# A helical minibinder against a Streptomyces DUF1877 protein

The target is a DUF1877 family protein from an unclassified Streptomyces, possibly a single domain of it.

Target sequence: MNVSLFPLPVQEVLSGFGWVVSRFQALRQDESAEVCDLGEDSGIVESFFARIEAGDVAKLAVSGGALLGDDGFGMVCSYLTVSQVREVSELLSYLDLRQVMGAAPEVLEGVIRGRIPEGYLDDLKSTLIDLWKIYETASRGDMCIVQIYEG

Starting binder, 67 residues: SAAKTYRKILMNARGKGRPPSPSTTEDDFEALRNARTVEEFAEIFERIYGEPDDDARALIEEFVAAQ

Predicted complex (target, then binder):
């Protein structure tokens, strides 16, 4: 299951699922930096937050938003309110990325059979930095975060 | 999360080769997403996909609890 996240003003979220998906597709076609693509790593990212006790709010950062809509075929959309985005952004600002990455051997032990692929930890670190950045951007702009589930 | 569980319900029906009934509309999917009880969800689900199996019932219970 792939997860993508991006900031969106509340007025655009209120326009509904069809508008939100059209915005997502446009941002993705343009390869916009405003889209954080967790890909299939969403579960691993949630495991990192759980391991470092980032609280119940860490459950919101990846997949915990309110259900907005779906296409009937497996694409589902959720979103976080402006106040939830601020809460998540604040909690993320207290995280030490070194501590998060230090948990990687323990988190990955039960998930990856065999060796960690070359460059995987660097890619994961970049993904976490991107996640933190989109929450900071959304919080400063008083925006929602949209969460798209697909694949 | 409610959204992840909801998606699992859709993928369960799809993975068992149960397409939506031809008469299914977007209003039916909206009603499904907004169902507040297991009974309400299951009734709408049955209209769209047919009677939920045990795996689907477990997911429906999880979804309603997470709402």
């Amino acid at each position: 299951m792939n997860v993508s996240l991006f900031p969106l003003p509340v007025q655009e979220v209120l326009s509904g699922f069809g508008w939100v998906v059209s915005r997502f597709q446009a941002l993705r076609q343009d390869e916009s930096a405003e889209v954080c693509d967790l890909g299939e790593d969403s579960g691993i990212v949630e495991s990192f937050f759980a391991r470092i006790e980032a609280g119940d709010v860490a459950k919101l950062a990846v997949s915990g938003g309110a259900l907005l809509g779906d296409d009937g075929f497996g694409m589902v959309c959720s979103y976080l309110t402006v106040s939830q985005v601020r809460e998540v952004s604040e909690l993320l600002s207290y995280l030490d990325l070194r501590q998060v990455m230090g948990a990687a051997p323990e988190v990955l032990e039960g998930v990856i059979r065999g060796r960690i692929p070359e460059g995987y930890l660097d890619d994961l670190k970049s993904t976490l930095i991107d996640l933190w950045k989109i929450y900071e951007t959304a919080s400063r702009g008083d925006m929602c975060i949209v969460q798209i589930y697909e694949g | 999360s409610a959204a992840k569980t909801y998606r699992k319900i859709l993928m369960n029906a799809r993975g068992k080769g149960r397409p939506p009934s031809p008469s299914t509309t977007e209003d039916d999917f909206e009603a499904l997403r907004n169902a507040r009880t297991v009974e309400e969800f299951a009734e709408i689900f049955e209209r769209i996909y047919g009677e939920p199996d045990d795996d689907a019932r477990a997911l429906i219970e999880e979804f309603v609890a997470a709402q």

The site on the target combined strand residues L67, D70, V76 and Y149, a glycine-rich loop from D71 to G74, both chain ends, and a helix bearing S42 and E46. The binder met it mainly through its first two helices. All structures and outcomes here were computed, and none was tested experimentally.

## Round 1: R7M

R7M increased predicted affinity. In the binder's first helix, arginine had lain against target M1, G74, V76, Y149 and E150, hydrogen bonding to the backbone of G74 and G151. Methionine gave up those bonds but kept the packing, while binder M11 and R14 picked up target G151. An uncharged side chain probably suited this partly hydrophobic patch better. The swap was kept.

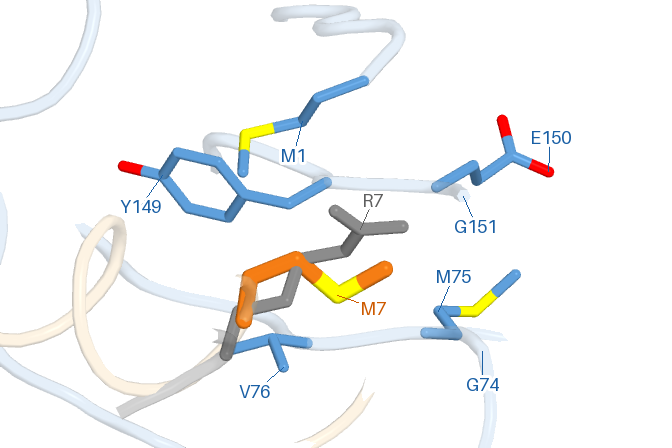
R7M beside target M1, V76 and Y149, with the old side chain gray, the new one orange and target residues blue. Here and below, any dashes link polar atoms that lie close in one sampled model; a bond that most other predictions lack is treated as absent in the text.

## Round 2: K4R

With K4R, predicted affinity rose again. Arginine preserved this first-helix position's contact with target M1 and salt bridge to E46, and added a hydrogen bond to S42. Its branched guanidinium group can serve several acceptors at once, which may have helped. It was carried forward.

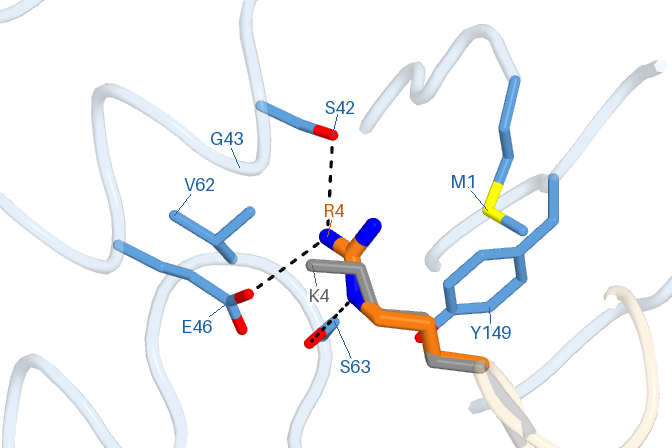
K4R near target M1, S42 and E46.

## Round 3: E26R

E26R decreased predicted affinity. The second-helix glutamate had only grazed target D70, and arginine found no lasting partner despite its complementary charge. Binder F29 also lost touch with target D71, suggesting an indirect cost. Glutamate stayed.

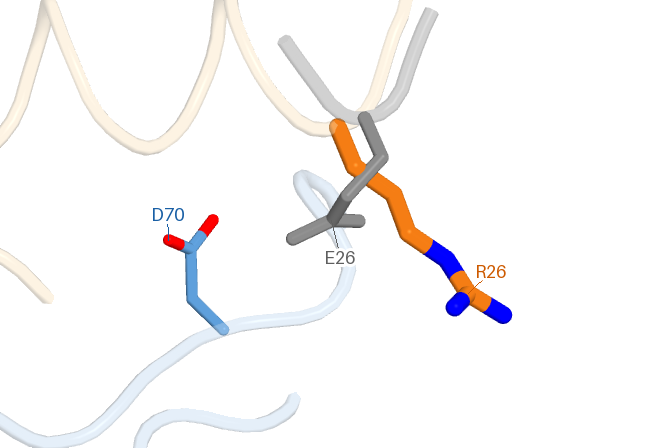
E26R and target D70.

## Round 4: F29L

F29L brought an increase in predicted affinity and was adopted. Leucine, in the second helix, rested on target D71 and G72 just as phenylalanine had. The smaller side chain may have fitted the loop more comfortably, though the contacts did not show why.

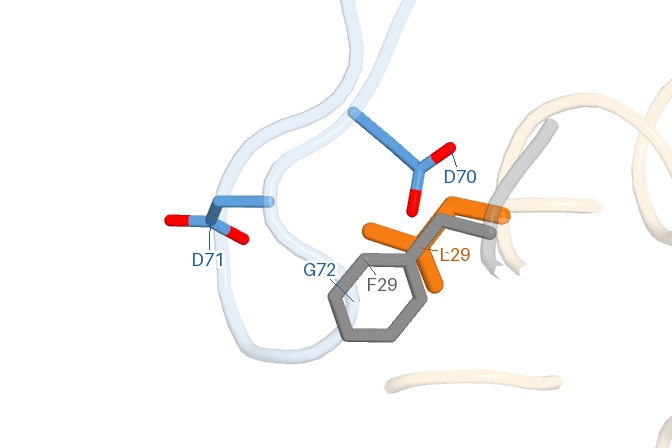
F29L beside target D70, D71 and G72.

## Round 5: M7A

M7A left predicted affinity about the same. Alanine still touched target M1, V76 and Y149 but lost G74 and E150, while binder R4, K8 and M11 gained contacts. The earlier gain here may therefore have owed more to removing arginine than to methionine's length. Methionine was retained.

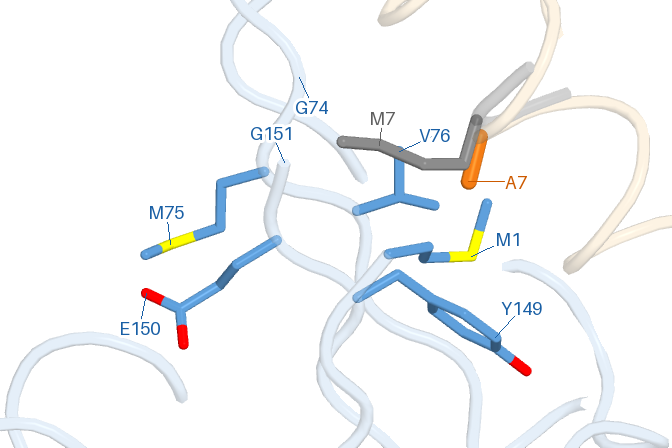
M7A among target M1, G74, V76, Y149 and E150.

## Round 6: F63Y

Predicted affinity was essentially unchanged by F63Y. Either ring, projecting from the binder's fourth helix, leaned on target L67, and the added hydroxyl found no target partner. Phenylalanine stayed.

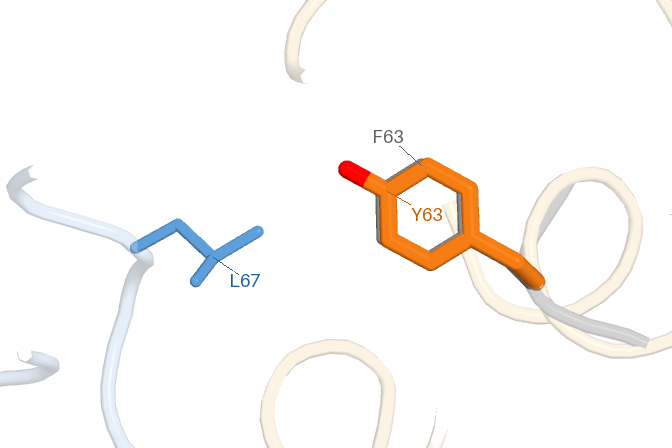
F63Y next to target L67.

## Round 7: I44V

I44V made no appreciable difference to predicted affinity and was not kept. Neither side chain at this third-helix position engaged the target, and the binder seemed to tolerate losing a methyl group.

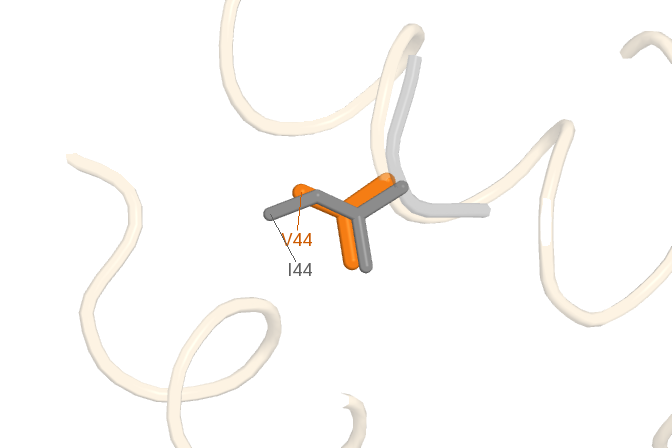
I44V, with no target residue near enough to draw.

## Round 8: R33M

R33M sharply decreased predicted affinity. From the second helix, arginine had lain along target L67, G69 and D70, forming a salt bridge with D70. Methionine, unable to pair with that charge, ended up against target R115 and P117, outside the site. The bridge had probably helped fix the binder's placement, and arginine remained.

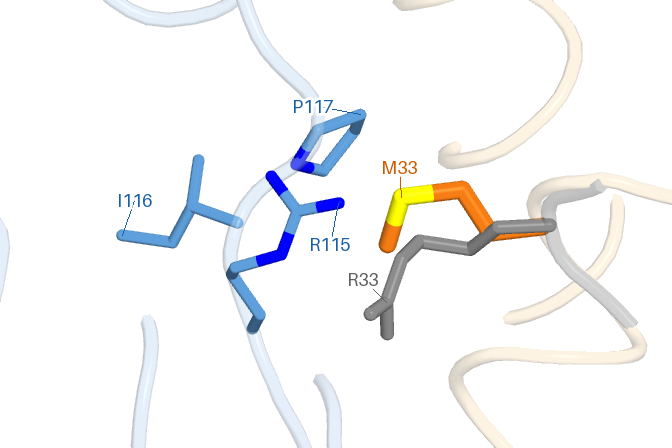
R33M near target R115, I116 and P117, with the old binder overlaid on the new pose.

## Round 9: A3P/K8E/G15K/E62R

A3P/K8E/G15K/E62R increased predicted affinity, and all four swaps were kept. Near the start of the first helix, where its ring is readily accommodated, proline retained alanine's contacts with target L67 and Y149 and added G64 and S78. Binder position 8 still only brushed target M1, positions 15 and 62 stayed clear, and binder S1 lost a hydrogen bond to the backbone of target S63. Proline made the most visible difference, but no swap could be credited alone.

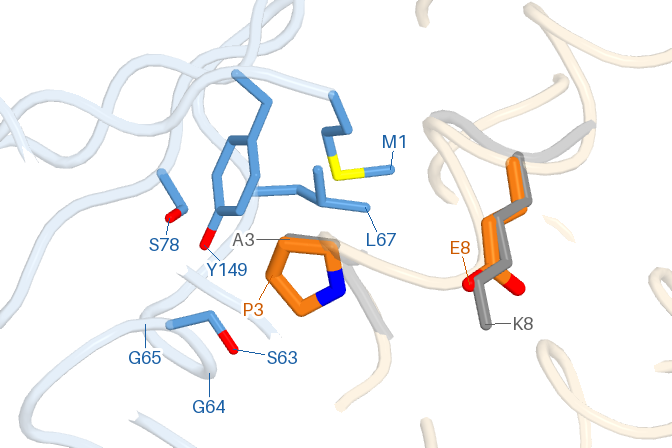
A3P and K8E with target M1, G64, L67, S78 and Y149.

## Round 10: L10P

Predicted affinity fell steeply with L10P, which was discarded. Leucine had covered target D70 and G72, whereas the variant could not be placed reliably. Proline lacks a backbone amide hydrogen and, this far into the first helix, probably distorted the main binding element.

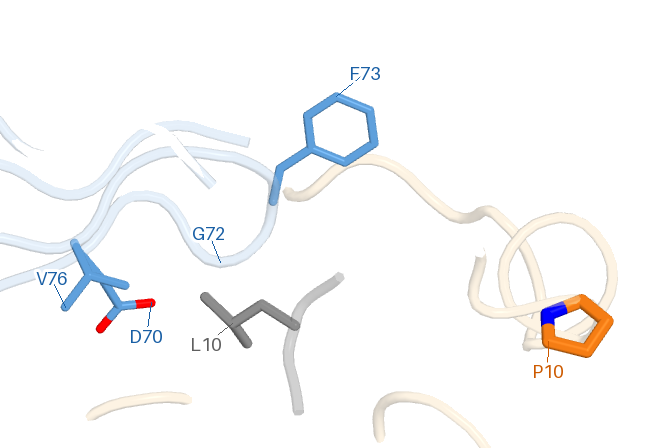
L10P superimposed on the earlier pose, beside target D70, G72 and F73.

## Round 11: S1Y

S1Y lowered predicted affinity. At the binder's amino terminus, serine had nestled against target S63 and hydrogen bonded to it. Tyrosine lay against target E46 and K59 instead, apparently a poor exchange for that short polar contact. Serine stayed.

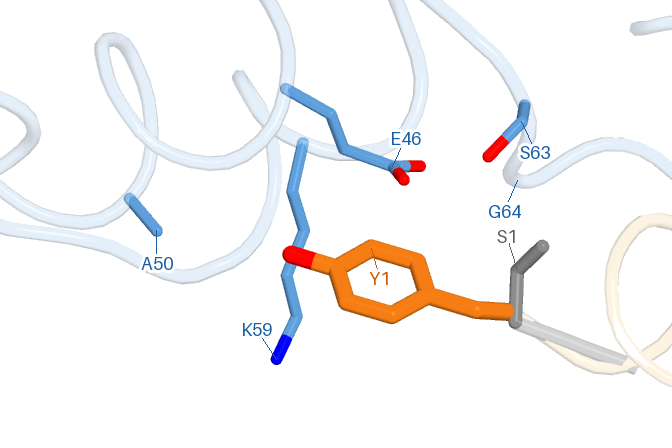
S1Y near target E46, K59 and S63.

## Round 12: P3D

P3D caused a large decrease in predicted affinity and was dropped. Proline had sat among target G64, L67, S78 and Y149, and with aspartate no dependable pose emerged. Since alanine had also been accommodated here, the likely problem was burying a charge against a largely nonpolar surface.

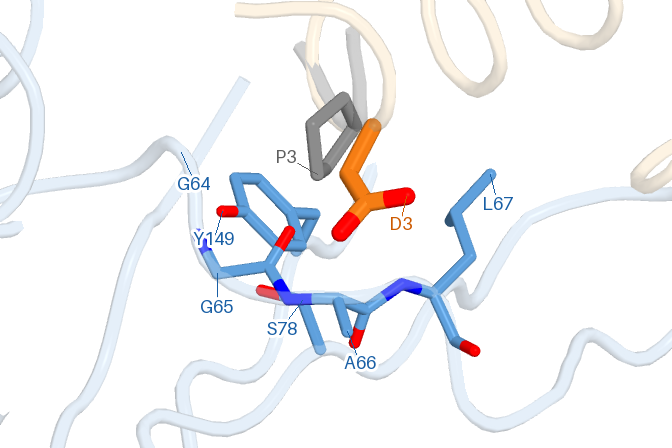
P3D superimposed on the earlier pose, among target G64, L67, S78 and Y149.

## Round 13: Y49E

With Y49E, predicted affinity dropped heavily and the binder's placement became uncertain. Tyrosine had reached from the third helix to hydrogen bond with the backbone of target G72. Glutamate is shorter, cannot donate that bond when ionized, and would bring negative charge toward an acidic loop. Any of these could have mattered, and tyrosine remained.

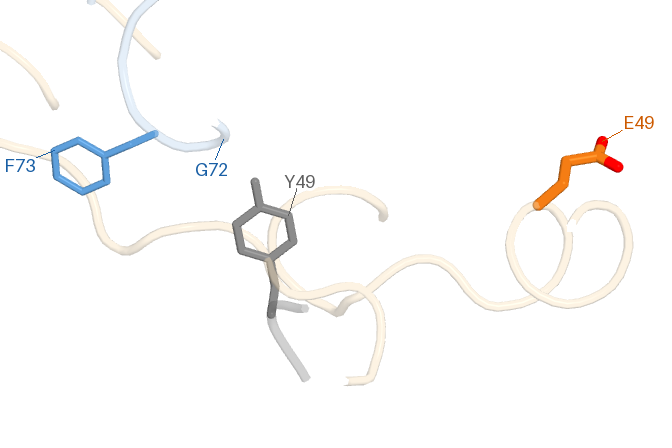
Y49E superimposed on the earlier pose, beside target G72 and F73.

## Round 14: R4K/R14K/L29K/F63H

R4K/R14K/L29K/F63H greatly decreased predicted affinity. The binder shifted into a different pose. R14 had touched target F73 and bonded to the G151 backbone, but K14 took over R4's former partners, target M1, S42 and E46. Binder K4 merely skimmed target G72, K29 left the loop for a salt bridge with target E40, and H63 lost target L67. The damage could not be assigned to one swap, and none was kept.

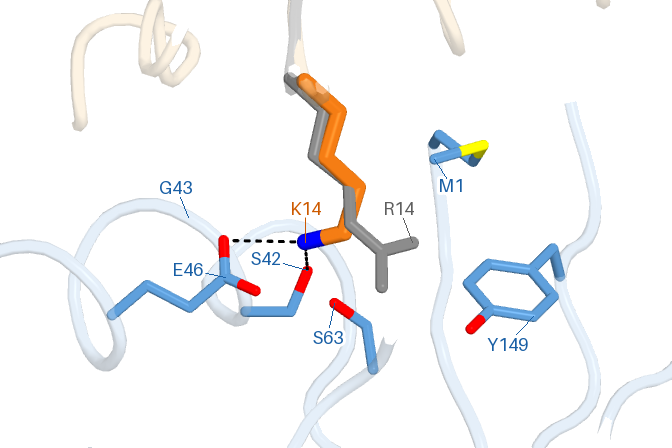
R14K near target M1, S42 and E46, with the old binder overlaid on the new pose.

## Round 15: E8R

E8R left predicted affinity roughly level. Both side chains made only glancing contact with target M1, so charge seemed to matter little at this edge of the first helix. Glutamate stayed.

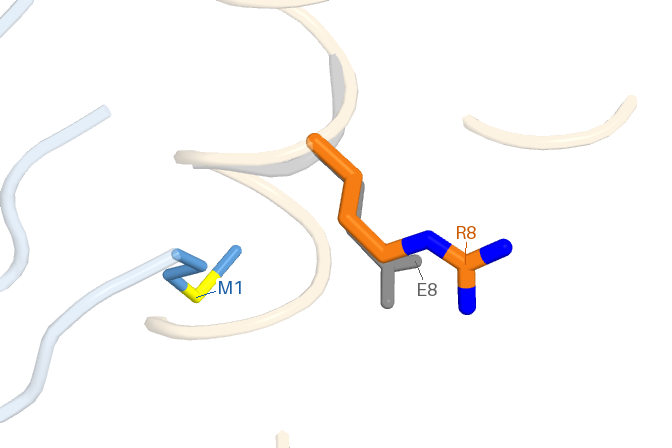
E8R and target M1.

## Round 16: R4A

After R4A, predicted affinity was about that of the best design so far. Alanine lost the bonds to target S42 and E46 and only brushed M1 and Y149. Those polar links were apparently dispensable in this background, perhaps because exposed charges gain little by trading water for a partner. The extra hydrogen bond was thus a doubtful explanation for arginine's earlier advantage over lysine. Arginine was retained.

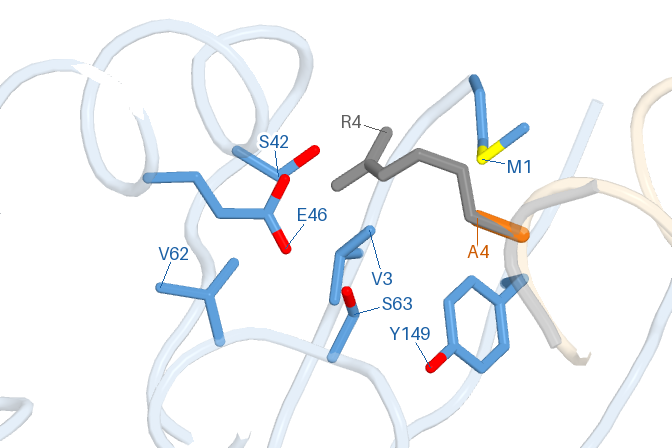
R4A near target M1, S42, E46 and Y149.

## Round 17: Y6F

Y6F produced a large decrease in predicted affinity, leaving no trustworthy pose. In the first helix, tyrosine had pressed against target L67, D70 and V76 and hydrogen bonded to D70. Phenylalanine lacks only the hydroxyl, suggesting that the aspartate needed a polar partner when covered by the ring. Tyrosine stayed.

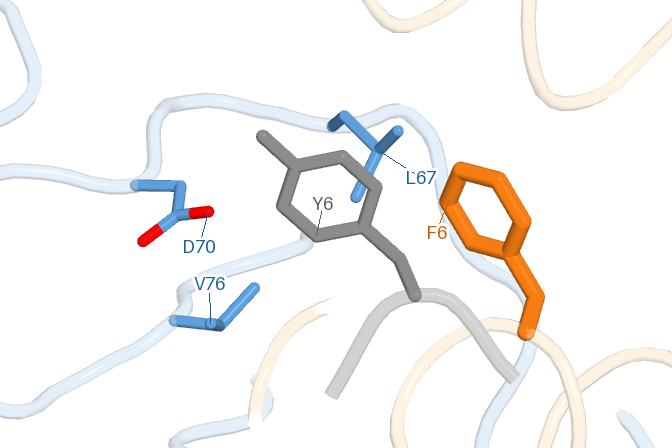
Y6F superimposed on the earlier pose, among target L67, D70 and V76.

## What the target wants from a binder

The best design came from round 9 and carried A3P/K4R/R7M/K8E/G15K/F29L/E62R. Its predicted affinity was far above that of the start, and its interface was modelled with confidence.

Final sequence: SAPRTYMEILMNARKKGRPPSPSTTEDDLEALRNARTVEEFAEIFERIYGEPDDDARALIERFVAAQ

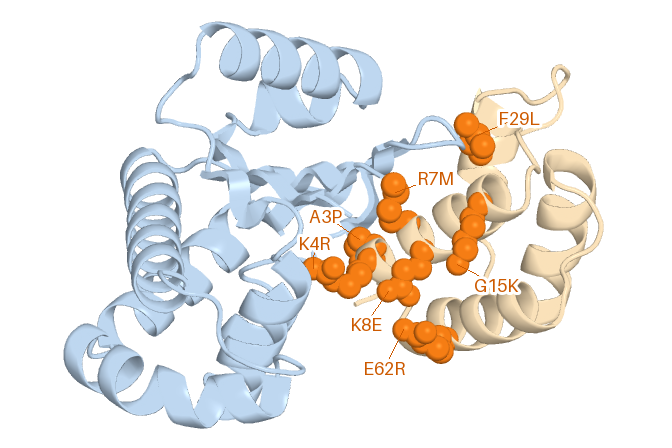
The final complex, with the target pale blue, the binder pale orange and side chains that differ from the start as orange spheres.

The predictions favored a binder that satisfied target D70 and the adjoining loop: a tyrosine hydroxyl at position 6, arginine at 33, and tyrosine at 49 for the G72 backbone. Around these they favored nonpolar packing, with proline or alanine at binder position 3, methionine or alanine at 7, and leucine at 10 and 29. Serine was preferred to tyrosine at position 1. Binder R14 and F63 also lined the interface, although R14 was never varied alone.

There was more latitude at binder positions 4 (arginine or alanine), 8 (either charge), 44 (isoleucine or valine) and 63 (phenylalanine or tyrosine). The predictions argued against acidic residues at 3 or 49, arginine at 7 or 26, proline in the middle of the first helix, and removing either the hydroxyl or the positive charge that faced target D70.